# A nanobody against a DUF4138 domain-containing protein

The starting design is a nanobody of 125 residues with no well-defined seat on its target, a DUF4138 domain-containing protein from Weeksellaceae. All structures here are computer models, and every effect on binding is predicted from them rather than measured.

Target sequence: MRKLAIILFFNCAVYGIAQQNQIGSTTGKDSAGSPDTSQKHEIIARNLLKERGWIKNRNSALVRGIEGYVKGVYTGADKIYLLFEIQNRKNISYDIESISFITSPLETGRREIETEEKVYVPIYTNQPQTIGKKSSQKIVYVFDKFTIADNRNLLFIMTETDGERTIVLTVTPKQISQAEFVN

Starting nanobody: QVQLVESGGGLVQTGGSLRLSCAASGRSISSYIVGWFRQAPGKEREFVSSIFRGGSITFYANSVKGRFTISRDNAKNTVYLQMNSLKAEDTAVYYCAARRPRDSPDVLDFNNGYWGQGTQVTVSS

Predicted complex (target, then binder):
């Protein structure tokens, strides 16, 4: 039977990971000097939550009463901002298990020589844990600046905790290239 | 237009393993999201697993997570379901299905997709 050595090892690993994630979340030497210094991109992202967005409703999906919309793509402060809206039309709340951003090849099939899928991790979001019954939520995701090839889309993939209401929204390379400037 | 043929089913004891194959013909499977479904006698068909066209994005029903692994080999035009630690409740006819991303915003909705004929998996104690 193993004794104290296993316990000490796990505690050190957990503490180290938490410190790295906390430091990573506040990277930018500005946060080291003042608790008041929100990053420029965080201020921009919070302001974008007030925007209606420039992408029309045709970029949406409805799955068993959960509706998602791509509302806009923006650029500023050397970042990319994706604005979404999720509407829960049901009397059962939606507990978000995960939201992932992954590139996927276009549906044409005829020119799919490469099938690589790349994961993009946001550096900032207001993503909630739950979308309440009969409610709507705007959600913004901020990324370090990137481009995607014309032969693939960026997918927003949302999964439900202990449920099967999965939503996929598509952000096209054209929409990314047409990002509106914000400051 | 795409035809799907499942194989690799059979009789296996509890705790055993099987590997199912879904071979496509007529069109390249690389254009499709592929899923595995199963149906036990007297029950509705249920989702088991699915895999996106590139193979990095996968989904699993809660009942099979950690035991089943979906994979694809687009060069062989085939999708696989590795089933480990099999249980009696895994006994069913297993179907593969293929759909395009635009067929439905629900990634688990294969109703308008192409379906195979199924392969029987029987898990005995």
């Amino acid at each position: 039977m193993r004794k104290l050595a296993i316990i000490l090892f796990f505690n050190c690993a957990v503490y180290g990971i938490a410190q790295q994630n906390q430091i990573g979340s506040t990277t930018g030497k500005d946060s080291a000097g003042s608790p008041d210094t929100s990053q420029k991109h965080e201020i921009i992202a919070r302001n974008l939550l007030k925007e209606r967005g420039w992408i029309k409703n045709r970029n949406s999906a409805l799955v068993r009463g959960i509706e998602g919309y791509v509302k806009g793509v923006y650029t500023g402060a050397d970042k990319i901002y994706l604005l979404f809206e999720i509407q829960n039309r049901k009397n059962i709340s939606y507990d978000i298990e995960s939201i992932s951003f992954i590139t996927s090849p276009l549906e044409t099939g005829r020119r799919e020589i490469e099938t690589e899928e790349k994961v993009y991790v946001p550096i900032y979001t207001n993503q909630p844990q739950t979308i309440g019954k009969k409610s709507s939520q705007k959600i913004v995701y901020v990324f370090d600046k990137f481009t995607i090839a014309d032969n693939r889309n960026l997918l927003f993939i949302m999964t439900e905790t202990d449920g099967e209401r999965t939503i996929v929204l598509t952000v096209t390379p054209k929409q990314i290239s047409q990002a509106e400037f914000v400051n | 237009q795409v035809q799907l043929v499942e194989s690799g089913g059979g009789l296996v004891q509890t705790g055993g393993s099987l590997r199912l194959s879904c071979a496509a013909s007529g069109r390249s499977i690389s254009s499709y999201i592929v899923g595995w479904f199963r149906q036990a006698p007297g029950k509705e068909r249920e989702f088991v697993s699915s895999i996106f066209r590139g193979g990095s994005i996968t989904f699993y029903a809660n009942s099979v997570k950690g035991r089943f692994t979906i994979s694809r080999d687009n060069a062989k035009n085939t999708v696989y379901l590795q089933m480990n630690s099999l249980k009696a409740e895994d006994t069913a006819v297993y179907y593969c299905a293929a759909r395009r991303p635009r067929d439905s915003p629900d990634v688990l909705d294969f109703n308008n997709g192409y379906w195979g004929q199924g392969t029987q998996v029987t898990v005995s104690s």

Residues are numbered sequentially along each chain, not by an antibody scheme. Each mutant is built on the running best, initially the starting design, and compared with it. Mutations are always in the binder.

## The CDR2 and CDR3 loops

What happens when CDR3 changes from P to I at position 105?

The modelled interaction gets weaker. Isoleucine replaces a ring that restrains the backbone with a branched hydrophobic side chain. Neither version has a reliable placement on the target, so no contact explains the loss.

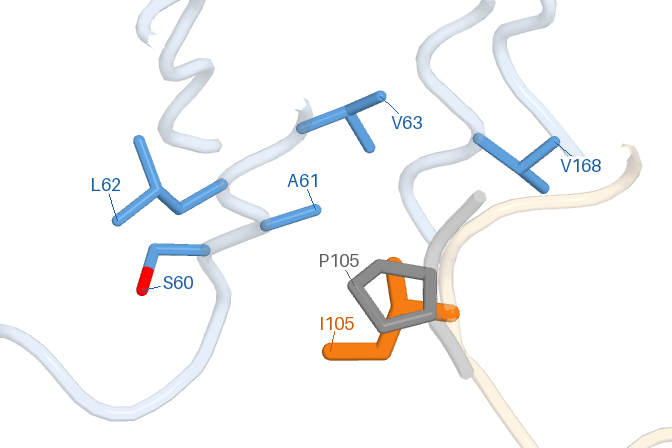
P to I at position 105 near target A61, V63 and V168, with the old side chain gray, the new one orange and target residues blue. Each close-up shows one of several predicted models, with close polar atoms joined by dashes; the text follows the consensus of the predictions, so the two can differ.

How does P to F at position 105 fare?

Again the predicted interaction weakens, and the placement stays uncertain. Since an aliphatic and an aromatic replacement both lose ground, proline may be helping to shape the loop.

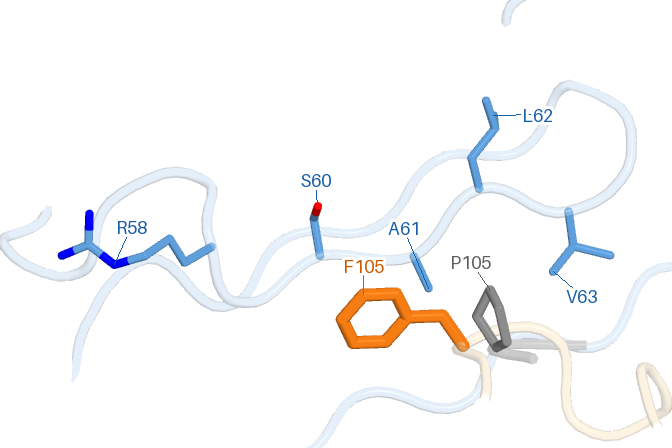
P to F at position 105, with target R58, A61 and V63.

What does G to K at position 55, in CDR2, do?

It leaves the modelled interaction about level. The loop gains a long, positive side chain, but the binder finds no definite seat, and the mutation is not kept.

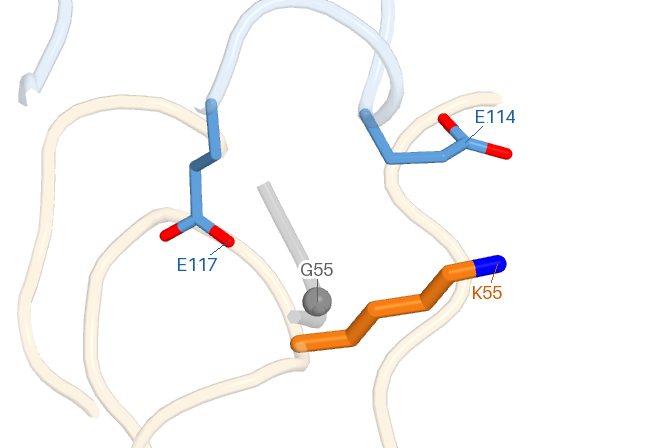
G to K at position 55, with target E114 and E117.

What follows from F to Y at position 52 together with L to G at position 108?

The computed interaction hardly moves. CDR2 gains a hydroxyl and CDR3 loses a hydrophobic side chain, with the pose still unresolved. Each change could be neutral, or they could cancel.

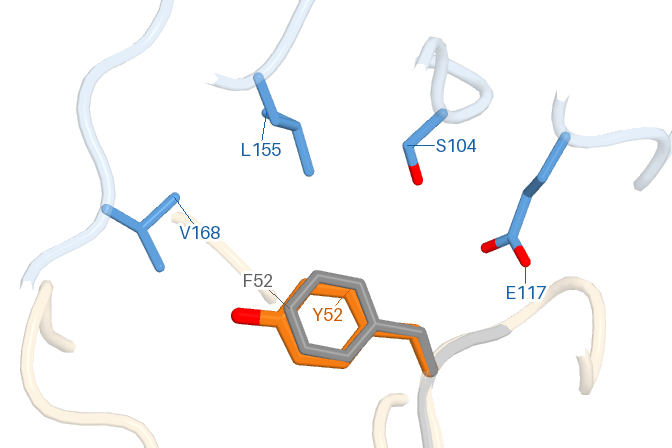
F to Y at position 52, with target S104, E117, L155 and V168 and the old binder laid onto the new pose.

What is the effect of D to A at position 106?

A weaker interaction is predicted. Alanine removes a negative charge from CDR3, though without a trustworthy pose the loss cannot be tied to a target partner.

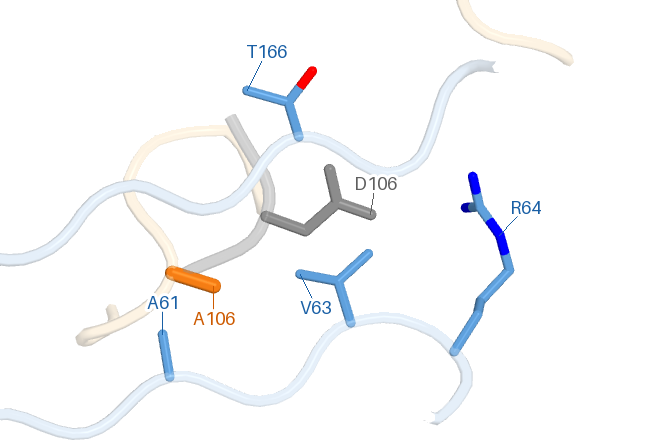
D to A at position 106, with target V63, R64 and T166.

What about R to P at position 53 combined with P to L at position 105?

This mutant weakens the modelled interaction. CDR2 gains a proline and CDR3 loses one, which could reshape both loops, but the placement is too uncertain to say. The starting design remains the running best.

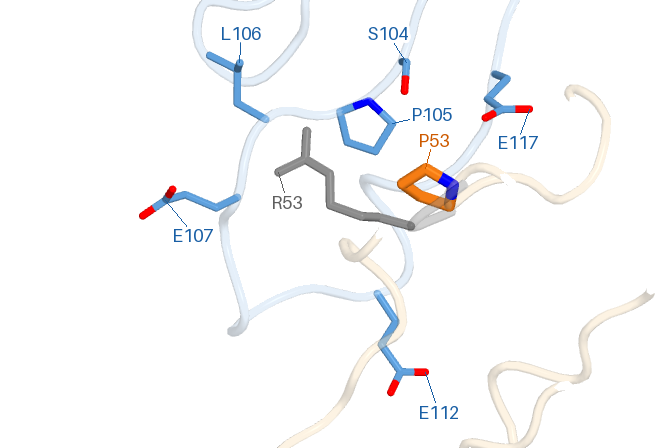
R to P at position 53, with target P105, E107 and E117.

## Around binder positions 57, 100 and 101

How does the design respond to I to K at position 57 plus R to Y at position 100?

The modelled interaction gets stronger, and both mutations enter the running best. The binder now settles into a definite pose. In CDR2, K57 hydrogen-bonds to target S98 on a strand, which isoleucine's side chain could not do. In CDR3, Y100 rests against target E107 in a loop. Because the mutations arrive together, neither can claim the gain alone.

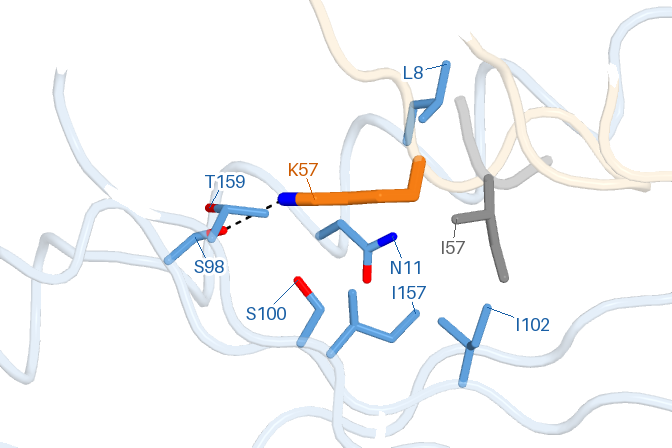
I to K at position 57, with target S98, S100, I102 and I157.

What does K to R at position 57 change?

Predicted binding stays much the same, so lysine is retained. Arginine trades the hydrogen bond to target S98 for one to S100 and lies against target I102 and I157. Binder R27 also moves away from the like charge of target R110. These apparent benefits bring no net gain, so a longer set of contacts need not mean a better design.

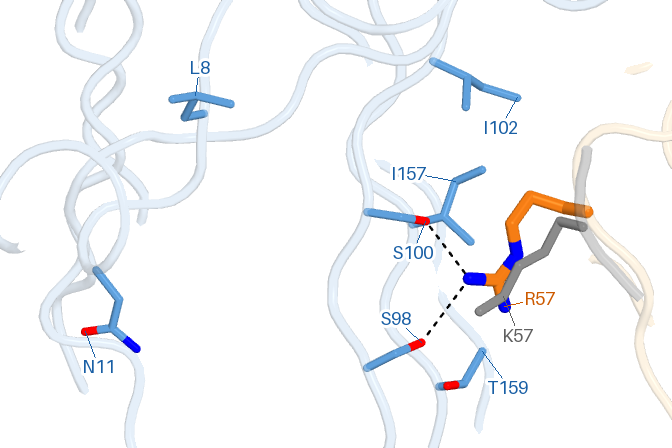
K to R at position 57, with target S98, S100, I102 and I157.

Where does P to L at position 101 lead?

The modelled interaction becomes much stronger, and L101 joins the running best. Proline only leaned on target E107. Leucine makes a backbone hydrogen bond to that residue and nestles against target L155 and V168. The likely advantage is twofold: leucine has the backbone NH that proline lacks, and its side chain reaches a hydrophobic patch on the strands.

Other contacts shift too. Binder R102 hydrogen-bonds to the backbone of target E107, binder V107 meets target V168, and the backbone of binder G55 bonds to target E117. Binder K57 lets go of target S98, and framework N62 leaves target D162.

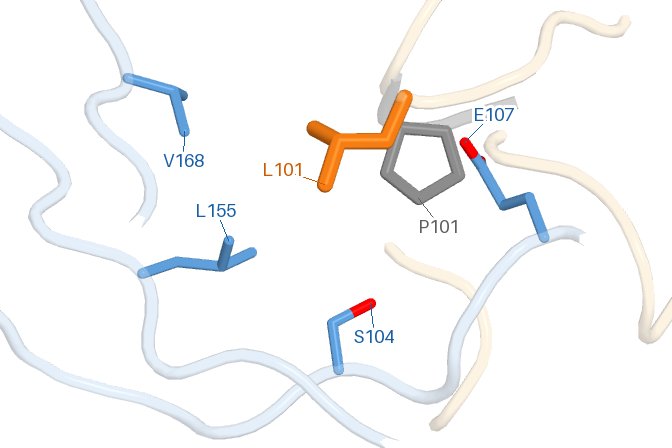
P to L at position 101, with target S104, E107, L155 and V168.

What comes of K to H at position 57?

There is little change in the modelled interaction, and lysine stays. By now K57 lies against target I157. Histidine keeps that contact, adds target I102 and hydrogen-bonds to target S100. Elsewhere, binder R53 bonds to target S104 and binder N62 returns to target D162, but the backbones of binder R53 and G55 lose target E117, and binder V107 loses target V168. Gains and losses seem to balance.

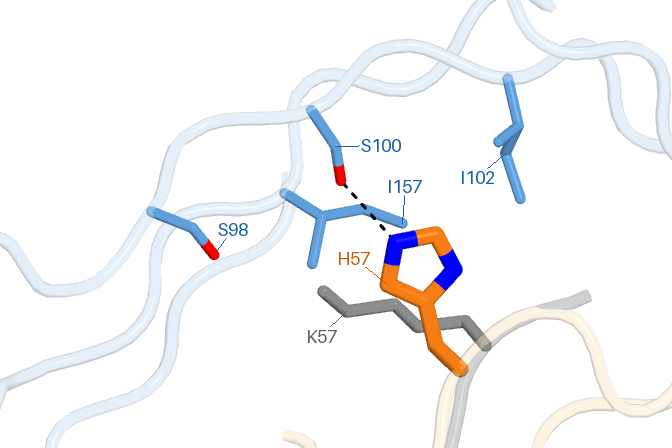
K to H at position 57, with target S98, S100, I102 and I157.

## Binder residues 105 to 107 and the CDR1 and CDR2 contacts

What happens with D to S at position 106 and V to K at position 107?

The predicted interaction weakens sharply. In the running best, D106 sits against target V63 and forms a salt bridge with target R64, while V107 lies on target T166 and V168. The mutant no longer has a dependable pose at all. Serine cannot supply the negative charge, and lysine brings a positive one to a largely nonpolar contact. Either or both could be responsible.

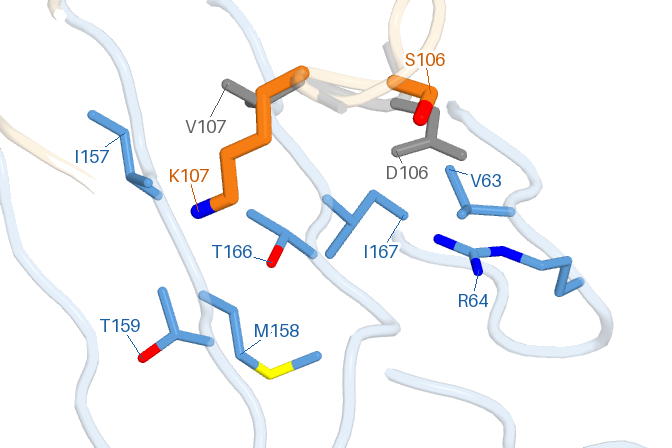
V to K at position 107 and D to S at position 106, with target V63, R64 and T166 and the mutant laid onto the earlier design's pose.

How do S to N at position 31 and S to G at position 56 play out?

The modelled interaction holds roughly steady, and neither mutation is kept. In CDR1, S31 hydrogen-bonds to target E112, whereas asparagine only grazes target R110. In CDR2, glycine gives up serine's side-chain hydrogen bond and close fit with target E117 but preserves the backbone bond. Binder F52 gains contact with target E117, and binder R53 bonds to target S104. Both serine hydroxyls appear dispensable, perhaps because their neighbours compensate.

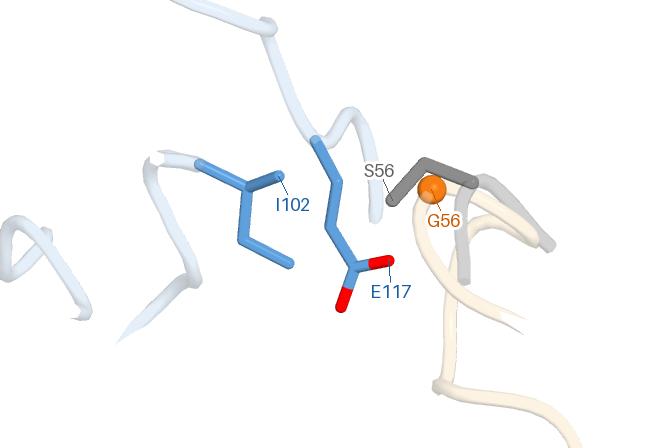
S to G at position 56, with target I102 and E117.

What results from R to P at position 53 alongside P to V at position 105?

The computed interaction gets weaker. Binder R53 lies against target P105, hydrogen-bonds to its backbone and uses its own backbone to bond to target E117. Proline in its place merely brushes E117.

The binder's P105 fits against target A61 and V63 and shares a backbone-to-backbone hydrogen bond with target V168. Valine retains only A61. Binder V107 also loses target V168, while binder N62 gains contact with target D162. The blame cannot be divided, although the result agrees with the earlier replacements at position 105.

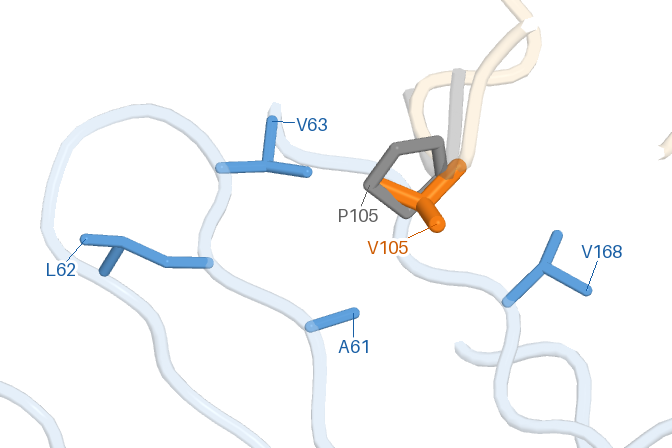
P to V at position 105, with target A61, V63 and V168.

What does D to A at position 106 do in the present running best?

It makes the modelled interaction far weaker. Alanine loses the salt bridge to target R64 and scarcely reaches target V63. Binder P105 also slips off V63, and binder R53 loses its backbone bond to target E117. New contacts, from binder S30 to the backbone of target E112 and from binder L108 to target T166, do not make up for this. This single mutation isolates the value of the aspartate, which probably anchors CDR3 by pairing with the arginine.

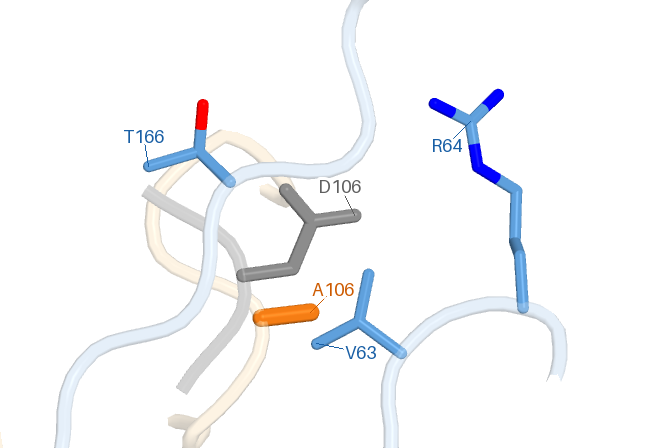
D to A at position 106, with target V63, R64 and T166.

## CDR2 and the target's strands

What is the outcome of F to M at position 52?

The modelled interaction strengthens, and M52 is carried forward. Phenylalanine contacts target I102 and I157, whereas methionine touches only I102, and binder K57 comes off I157 too. The contacts alone do not explain the gain. Possibly a flexible hydrophobic chain fits this spot more comfortably than a rigid ring.

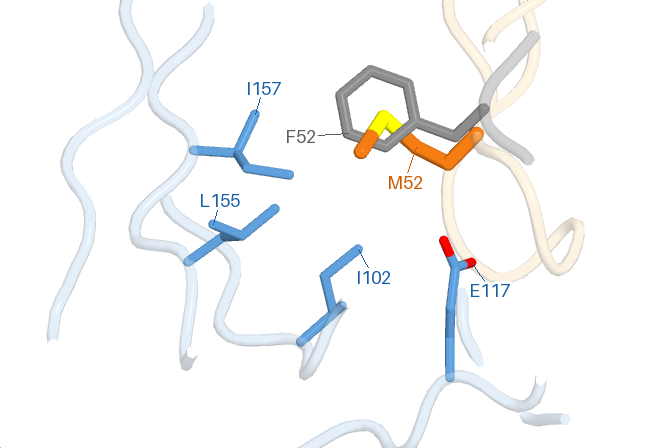
F to M at position 52, with target I102, E117, L155 and I157.

How does S to N at position 28 with K to H at position 57 compare?

Predicted strength is essentially unchanged, so the running best stands. Neither residue at CDR1 position 28 makes lasting contact with the target. Histidine keeps the hydrogen bond that K57 now makes to target S100, and also presses against that serine and target I157. The pose shifts, with binder F59 gaining target T166 and binder M52 losing target I102.

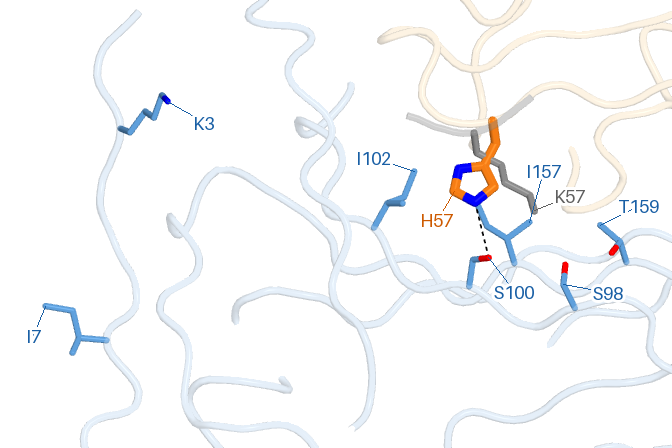
K to H at position 57, with target S100, I102 and I157.

## What the target wants from a binder

The best design overall carries F to M at position 52, I to K at position 57, R to Y at position 100 and P to L at position 101. Its modelled interaction is far stronger than the starting design's, and its interface is predicted with confidence.

Final nanobody: QVQLVESGGGLVQTGGSLRLSCAASGRSISSYIVGWFRQAPGKEREFVSSIMRGGSKTFYANSVKGRFTISRDNAKNTVYLQMNSLKAEDTAVYYCAARYLRDSPDVLDFNNGYWGQGTQVTVSS

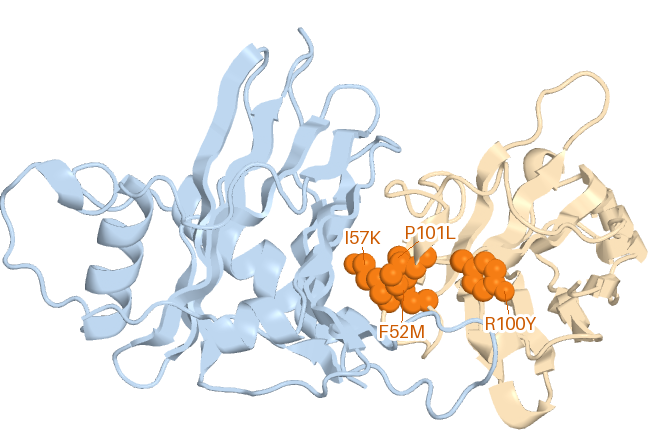
The final complex, with the target pale blue, the binder pale orange and the side chains that differ from the start as orange spheres.

The predictions favor a CDR3 that combines hydrophobic contact with well-placed polar bonds. The clearest preferences are leucine at position 101, reaching target L155 with its backbone bonded to target E107, and aspartate at position 106, paired with target R64. Binder P105 fits target A61 and V63, and binder V107 covers target T166 and V168. Binder Y100 and R102 flank target E107, the arginine forming a salt bridge, though neither is tested alone.

In CDR2, the models favor methionine over phenylalanine at position 52, beside target I102. Position 57 accepts lysine, arginine or histidine, each able to hydrogen-bond to target S100. The backbone of binder residues 53 to 56 holds target E117, and binder F59 rests on target I157 and T159. Framework N62 and K65 add polar links to target D162 and E97, respectively, but are never varied.

The predictions argue against removing the charge at position 106, replacing the proline at position 105 or restoring proline at position 101. Proline at position 53 and lysine at position 107 are also suspect, though each appears only alongside another mutation.